# Substitutions in a nanobody against reductive dehalogenase subunit A

The surface this nanobody covers on bacterial reductive dehalogenase subunit A combines an acidic loop and helix, a second helix bearing small side chains, and a glycine-rich loop. All structures and binding effects described here are computational predictions, with no experimental measurements behind them.

Target sequence: MTVTRFQDFPLADRDREWDGDSAEQRVRKWAGAEDEPNAAYRDAHVWYDGEKPENFTSYKLLFADVIGGELKAVPRAVMAAGNVMQGGRGGVDLPPGDIDRVKNHLARYYQKMGETAPWDR

Starting nanobody: QVQLQESGGGLVEAGGSLRLSCLGSGLISSRLAMGWFRQAPGKEREFVASISWEGGRTNYADSVKGRFTISRDNAKNTVYLQMSSLKPEDTAVYYCAGLSPRNNEVWGQGTQVTVSS

The predicted pose of the binder on its target:
Amino acid sequence: MTVTRFQDFPLADRDREWDGDSAEQRVRKWAGAEDEPNAAYRDAHVWYDGEKPENFTSYKLLFADVIGGELKAVPRAVMAAGNVMQGGRGGVDLPPGDIDRVKNHLARYYQKMGETAPWDR
Amino acid sequence: QVQLQESGGGLVEAGGSLRLSCLGSGLISSRLAMGWFRQAPGKEREFVASISWEGGRTNYADSVKGRFTISRDNAKNTVYLQMSSLKPEDTAVYYCAGLSPRNNEVWGQGTQVTVSS
Repeated sequence: MTVTRFQDFPLADRDREWDGDSAEQRVRKWAGAEDEPNAAYRDAHVWYDGEKPENFTSYKLLFADVIGGELKAVPRAVMAAGNVMQGGRGGVDLPPGDIDRVKNHLARYYQKMGETAPWDR
Repeated sequence: QVQLQESGGGLVEAGGSLRLSCLGSGLISSRLAMGWFRQAPGKEREFVASISWEGGRTNYADSVKGRFTISRDNAKNTVYLQMSSLKPEDTAVYYCAGLSPRNNEVWGQGTQVTVSS
């Protein structure tokens, strides 16, 4: 079970609407992962179950979308994940040992947006 | 789509008790953890409590620990927040929230809790 490496993706526009279902479909197609997850698909998520990487349901906290053919971190998605992570285990029932690393990964995108993550305020 | 509706808010005297309810659709089939957040005037929204799908794992903000209890009844698609020993500082709009697997936030409209001194 693991937190993905921070890759400092460019930010989408601050006001871009976030629809996780639509974003997931664009990322899946862009990554060439329509039949099964791969490294490019994984990189768009903060967390994945490293024991079952072949299952699409192993990937959580999608934060990126494909915009103009490029993978970009979406500010509203980062903030949505941040709101849930305020609840300790993140509201998505992540392993306790991964919580701080997920928060640190998200906090780096908060800093890139010029903001402070809720748990650092 | 998951929809959440809070109820049970109101005016209560300090030291009193109140139970908030959060009725949802689709939550049982999604097996989502749920949480309560609150926002007082002029302050940022803050975490209050959370509960796992199966009900066994709960978390509380330090400011409410020992006074508030979160619970859920999955047969009724409902999450509860039992508040006791209420203080004026607990005055806020209380929101129920859940997170879908693809990070689509689901929030209710909020219910006002006002604690008079």

Numbering runs sequentially along each chain rather than following an antibody scheme. Each candidate is built on the best design so far and compared with it.

## S50->R/R102->Y/N103->T

The binder's S50, in CDR2, has no stable contact. In CDR3, R102 forms salt bridges with target D21 and E24, while N103 hydrogen-bonds to the backbone of target W18, L62 and A77.

Following these substitutions, the binder is predicted to bind much less tightly. No reliable pose emerges. Tyrosine cannot replace arginine's charge, a plausible cause, though the three effects cannot be separated.

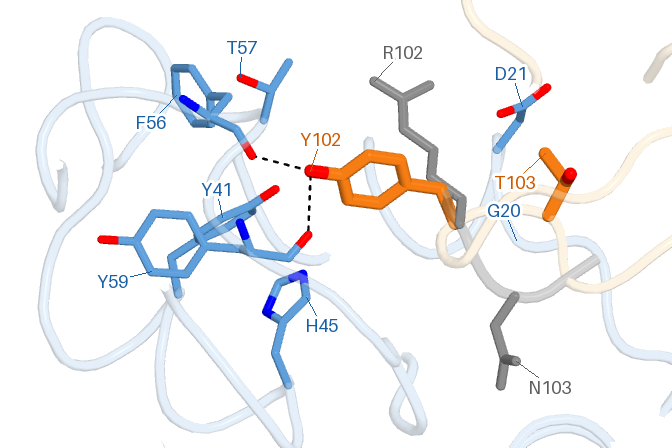
R102->Y and N103->T near target G20, D21 and Y59, with old side chains gray, new ones orange and target residues blue. Throughout, dashed lines are the polar contacts of just the one model drawn; only those that persist from model to model count as bonds in the text.

## A33->D/P101->R/R102->F

The binder's A33, in CDR1, rests against target G91. Its P101 grazes target Y59, K60 and L61, and R102 pairs with the two acids.

Introduce this set and what you get is a predicted decline in binding. The placement is uncertain. Phenylalanine forms no salt bridges, and the neighboring arginine apparently fails to compensate.

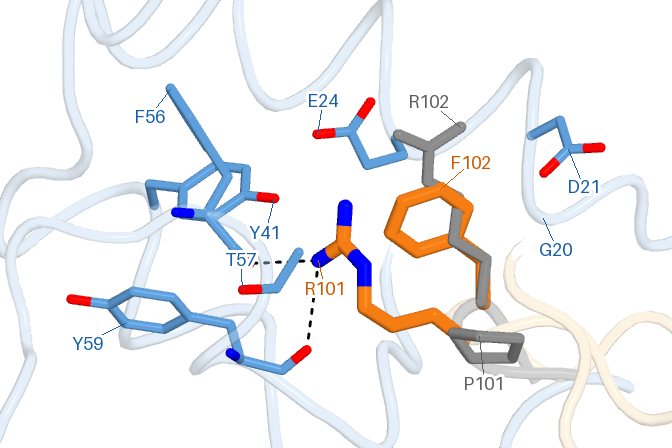
R102->F and P101->R with target G20, D21, E24 and Y59.

## S50->P/L99->Y/R102->L

Here the binder's L99, a CDR3 residue lying against target V84 and V92, changes along with the uncontacted S50 and the salt-bridging R102.

The predicted annotation is strongly affinity-reducing. With no dependable pose, the reasons are inferences: leucine cannot complement the acids, tyrosine may crowd the valines, and proline may distort a strand of the nanobody.

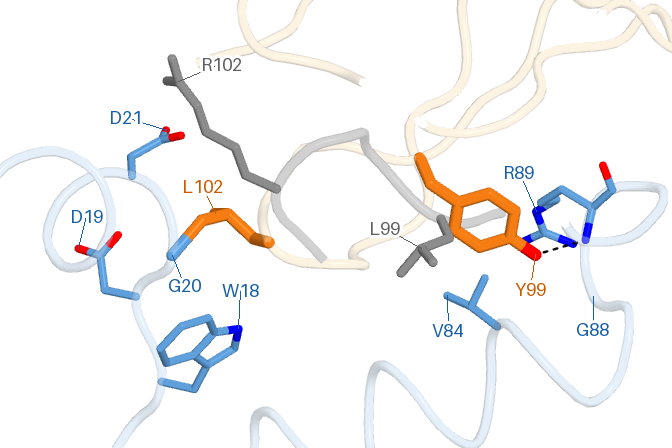
R102->L and L99->Y with target G20, D21 and V84.

## R57->F/L99->T/N103->G

The binder's R57, in CDR2, forms a salt bridge with target D93. Its L99 touches the two target valines, and N103 bonds to target backbone.

These substitutions may render the binder far less potent at binding, according to the prediction. The complex is poorly defined even though R102 remains. Giving up a charge pair, a nonpolar contact and an amide together may cost too much.

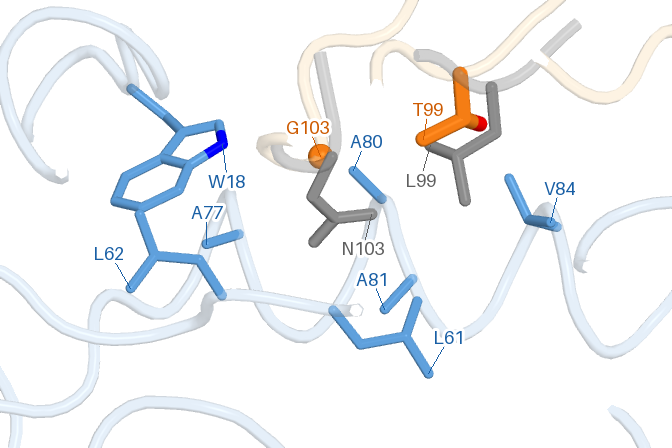
N103->G and L99->T with target W18, L62, A77 and V84.

## R57->K/R102->Q/N104->E

Both salt-bridging arginines of the binder change, as does N104, which hydrogen-bonds to the backbone of target G20.

As for this candidate, the binder ends up binding worse in the model. Its position is unresolved. Removing a positive charge and adding a negative one beside the target's acidic patch probably works against it.

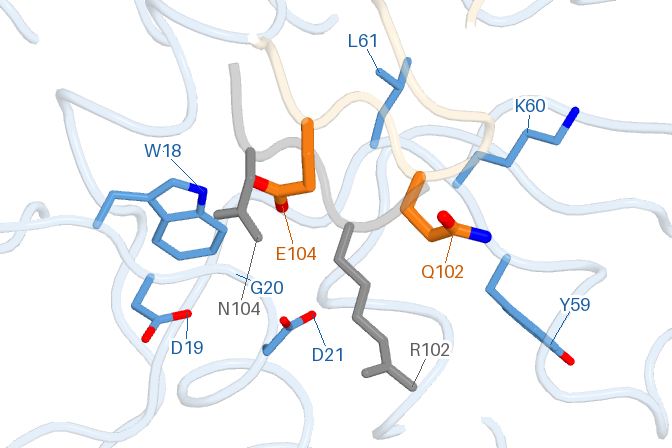
R102->Q and N104->E laid onto the earlier design's pose, near target W18, D19, G20 and D21.

## L32->Y/A33->D/G55->T

The binder's L32 in CDR1 and G55 in CDR2 make no lasting contact, while A33 lies against target G91.

Following these substitutions, the binder is expected to bind much more tightly, and all three are carried forward. Its T55 hydrogen-bonds to target D93, as does the unchanged S52, and S50 now meets target G91. Binder E54 no longer sits close to the like charge of target D93.

Hydroxyl groups are good partners for a carboxylate, so a better fit around target D93 may explain the gain. Binder D33 only brushes target G91 and D93, and Y32 has no stable contact, but no single substitution can be credited.

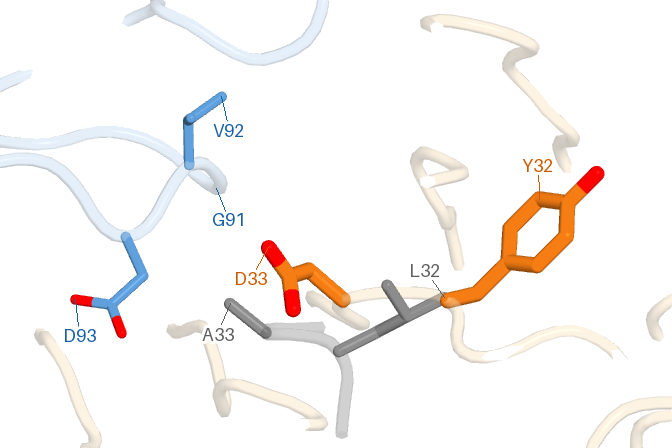
A33->D and L32->Y with target G91, V92 and D93.

## T55->E/R57->K/N59->S

In the updated binder, T55 and R57 both engage target D93, and N59 lies against target R89.

Introduce these CDR2 substitutions and what you get is a large predicted decline in binding. No trustworthy pose is found. Glutamate would put a negative charge where a hydroxyl served target D93, and lysine may not reproduce arginine's geometry.

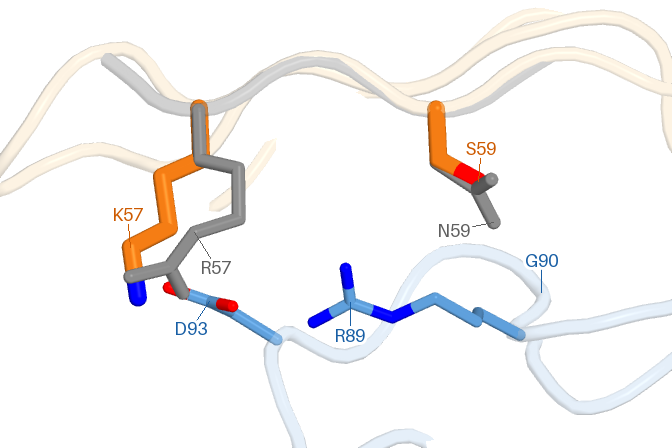
R57->K and N59->S laid onto the earlier design's pose, with target R89, G90 and D93.

## S50->N/T55->S/N103->V

The binder's S50 now hydrogen-bonds to the backbone of target G90, and T55 to target D93. Its N103 keeps its backbone bonds and touches target L61.

The computed annotation is strongly affinity-reducing, with no clear docking arrangement. Asparagine may be too large against the target's glycine loop, and valine's side chain cannot hydrogen-bond. Serine at binder position 55 at least retains a hydroxyl.

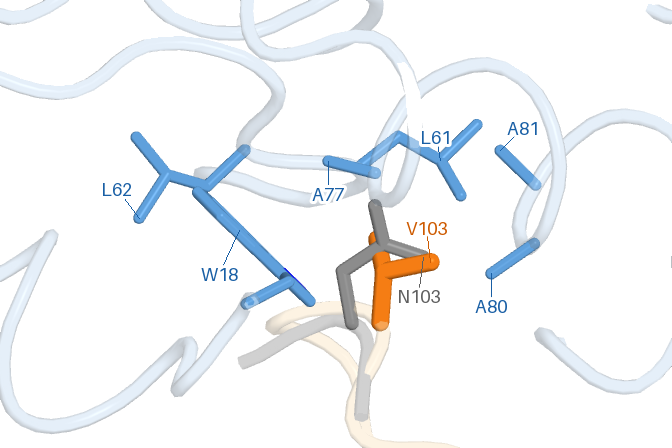
N103->V with target W18, L61, L62 and A77.

## R57->K/R102->Y/N103->S

The binder's R57 pairs with target D93, R102 pairs with target E24, and N103 bonds to target W18, L62 and A77.

This combination may render the binder far less potent at binding, as modelled. The pose is again unreliable. Losing the charge at binder position 102 is a recurring suspect, although this candidate cannot isolate it.

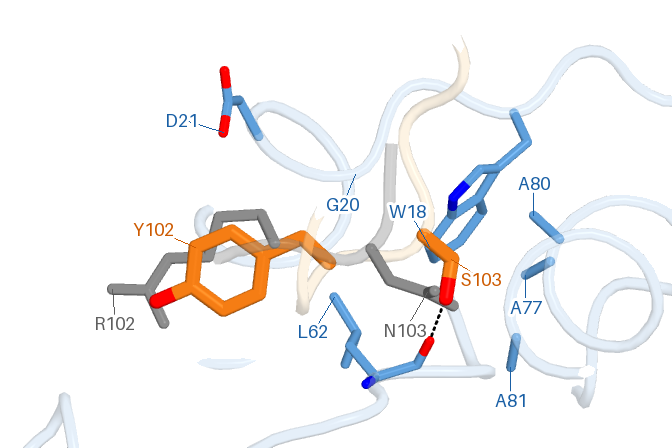
R102->Y and N103->S with target W18, G20, D21 and L62.

## R31->K/N103->S/E105->T

The binder's R31, in CDR1, has no stable contact. Its N103 bonds to target backbone, while E105 lies against target A80 and hydrogen-bonds to target N83.

As for this set, the binder ends up with better predicted binding, and all three substitutions are kept. The pose shifts. Binder T105 retains the bond to target N83, S103 only skims target W18 and A80, and K31 stays out of contact. Binder D33 gains a bond to the backbone of target G91, and F47 and N59 settle against target G87, while some contacts with target V84, G90 and G91 disappear.

Smaller CDR3 side chains may permit this reseating. Asparagine at binder position 103 is evidently dispensable here, which suggests that the previous candidate suffered from its arginine substitutions.

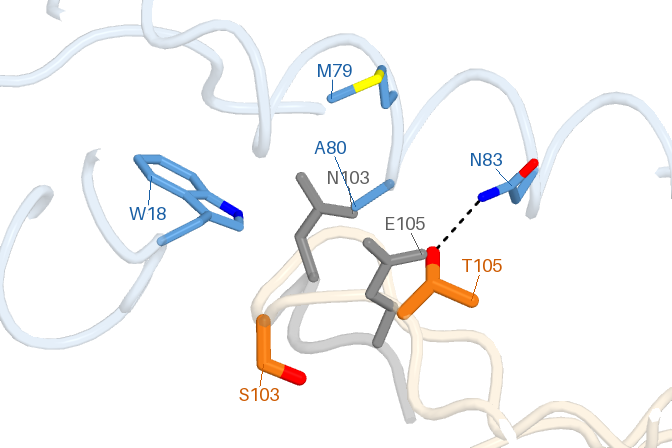
N103->S and E105->T with target W18, M79, A80 and N83, the old binder laid onto the new pose.

## L99->Y/S100->Y/R102->Y

In the shifted pose, the binder's L99 rests on target N83, and S100 lightly touches target A80 and V84. Its R102 hydrogen-bonds to target G20 and pairs with target D21 and E24.

Following these substitutions, the binder is predicted to bind far less tightly. It finds no convincing placement. Three aromatic rings may overcrowd CDR3 while leaving the acids without their partner.

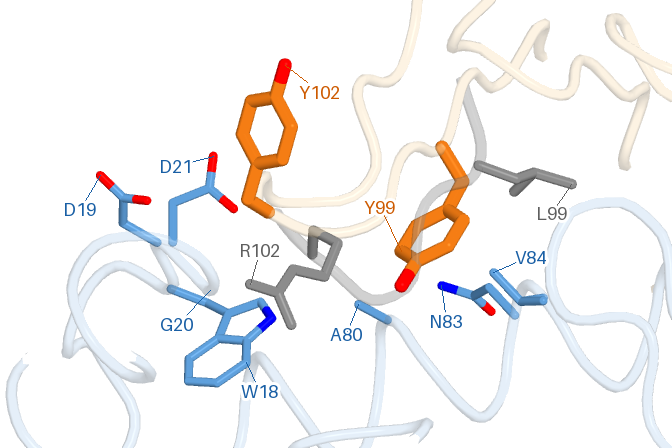
R102->Y and L99->Y laid onto the earlier design's pose, with target G20, D21, N83 and V84.

## N59->Y/L99->E/R102->K

The binder's N59 sits against target G87, L99 against target N83, and R102 at the acidic patch.

Introduce this trio and what you get is a steep predicted decline in binding. The pose is undetermined. Lysine preserves the charge but offers fewer hydrogen-bonding directions than arginine. A bulky tyrosine or a partly buried glutamate could equally be responsible.

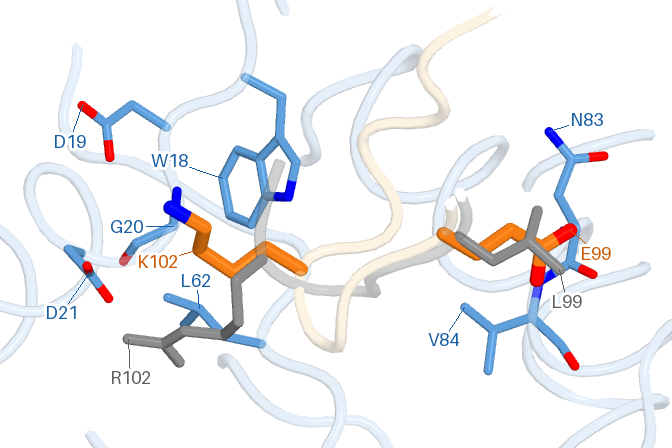
R102->K and L99->E laid onto the earlier design's pose, with target D21, N83 and V84.

## R102->K/N104->D/T105->I

Alongside the salt-bridging R102, the binder's N104 hydrogen-bonds to target E17 and the backbone of W18, and T105 bonds to target N83.

The predicted annotation is strongly affinity-reducing. In a shifted pose, binder K102 pairs with target D21 but forms no salt bridge to E24. Binder D104 makes hydrogen bonds but sits near the like charges of target D19 and D21. Binder I105 touches target A80 and N83 without a hydrogen bond. New CDR3 backbone contacts appear, but they seem not to offset the poorer charge match and the contacts lost elsewhere.

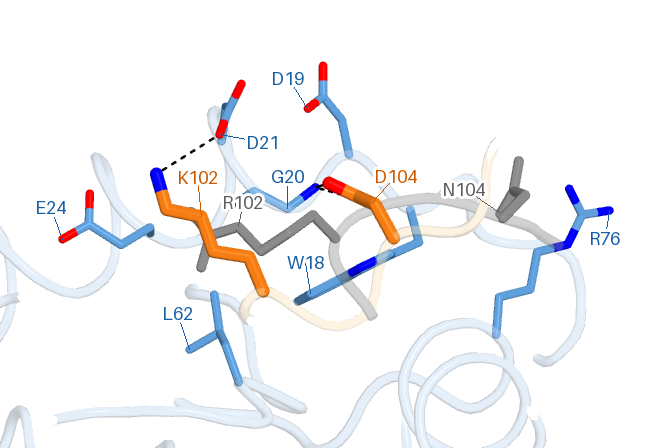
R102->K and N104->D with target W18, D19, D21 and E24.

## L99->N/P101->Q/S103->Y

The binder's L99 contacts target N83, and P101 lies on target L61 while its backbone bonds to target W18. Its S103 is barely in contact.

These substitutions may render the binder much less potent at binding, the model suggests. No pose is well supported. Replacing proline could loosen CDR3, asparagine gives up nonpolar surface, and tyrosine may not fit where serine does.

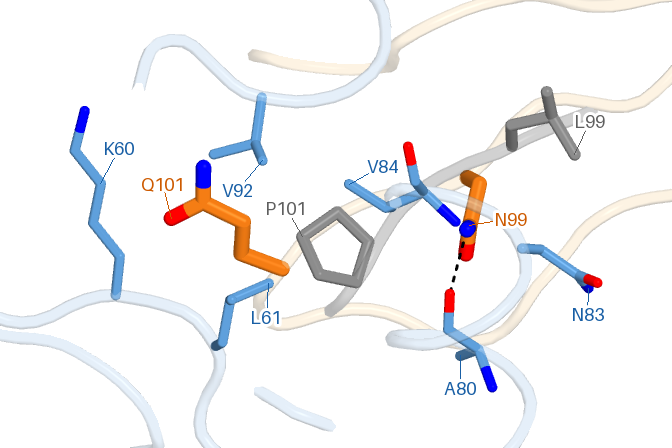
P101->Q and L99->N with target K60, L61, N83 and V84.

## D33->A/W53->G/T105->E

Two binder positions revert: D33, which bonds to the backbone of target G91, and T105, which bonds to target N83. Binder W53, in CDR2, has no stable contact.

As for this candidate, the binder ends up binding far worse in the prediction. The pose moves. Binder A33 touches target G91 and V92, E105 still bonds to target N83, and G53 grazes target D93. CDR2 gains hydrogen bonds to target D93, but binder L99 leaves target N83 and P101 loses its bond to target W18. The contacts do not clearly explain so large a drop; the tryptophan may have helped shape its loop.

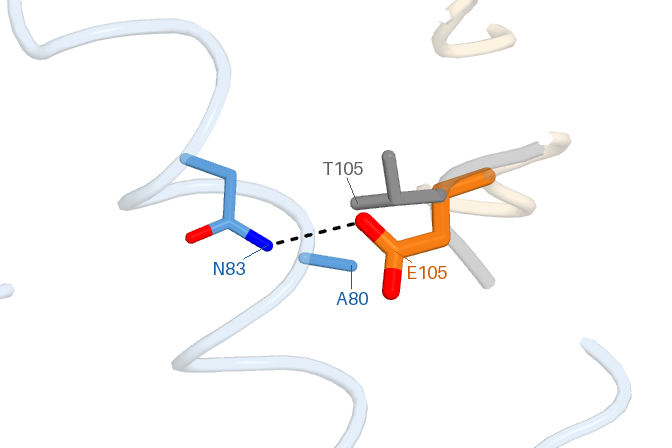
T105->E with target A80 and N83, the old binder laid onto the new pose.

## S50->P/N104->L/T105->V

All three binder residues make hydrogen bonds: S50 to the backbone of target G87, N104 to target E17 and W18, and T105 to target N83.

Following these substitutions, the binder is expected to bind much less tightly. No credible pose results. None of the new side chains can hydrogen-bond, which probably leaves polar target groups unsatisfied.

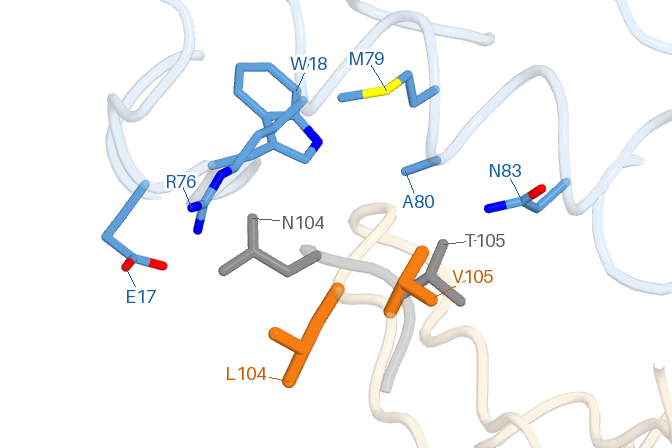
N104->L and T105->V laid onto the earlier design's pose, with target E17, W18 and N83.

## The best design and what the target favors

The best design combines L32->Y/A33->D/G55->T with R31->K/N103->S/E105->T. It is predicted to bind far better than the starting nanobody, with a confidently modelled interface.

Final sequence: QVQLQESGGGLVEAGGSLRLSCLGSGLISSKYDMGWFRQAPGKEREFVASISWETGRTNYADSVKGRFTISRDNAKNTVYLQMSSLKPEDTAVYYCAGLSPRSNTVWGQGTQVTVSS

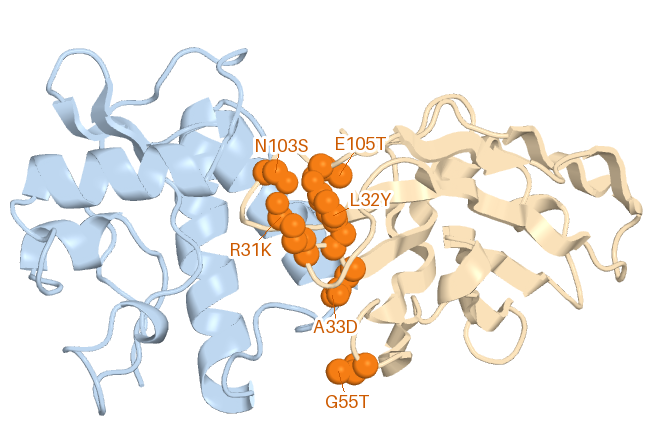
The whole final complex, with the target pale blue, the binder pale orange and side chains that differ from the start as orange spheres.

Because substitutions always come in groups, these preferences are inferences. The predictions favor arginine at binder position 102, facing target D21 and E24; every candidate replacing it fares worse, even with lysine. In the rest of the binder's CDR3, they favor leucine at 99 against target N83, proline at 101 against target L61, a small serine at 103, a neutral amide at 104 for target E17 and W18, and threonine at 105 to bond with target N83.

Along the target's glycine-rich stretch, the favored binder has D33 and S50 bonding to backbone, with F47 and N59 lying against target G87. In the binder's framework, E44 pairs with target R121. Binder T55 and R57 engage target D93 before the pose shifts, and the predictions favor keeping them, although neither is a main final contact.

The predictions disfavor added negative charge near the target's acids, new aromatic bulk in CDR3, replacements for binder S50, and nonpolar side chains at binder positions 104 and 105.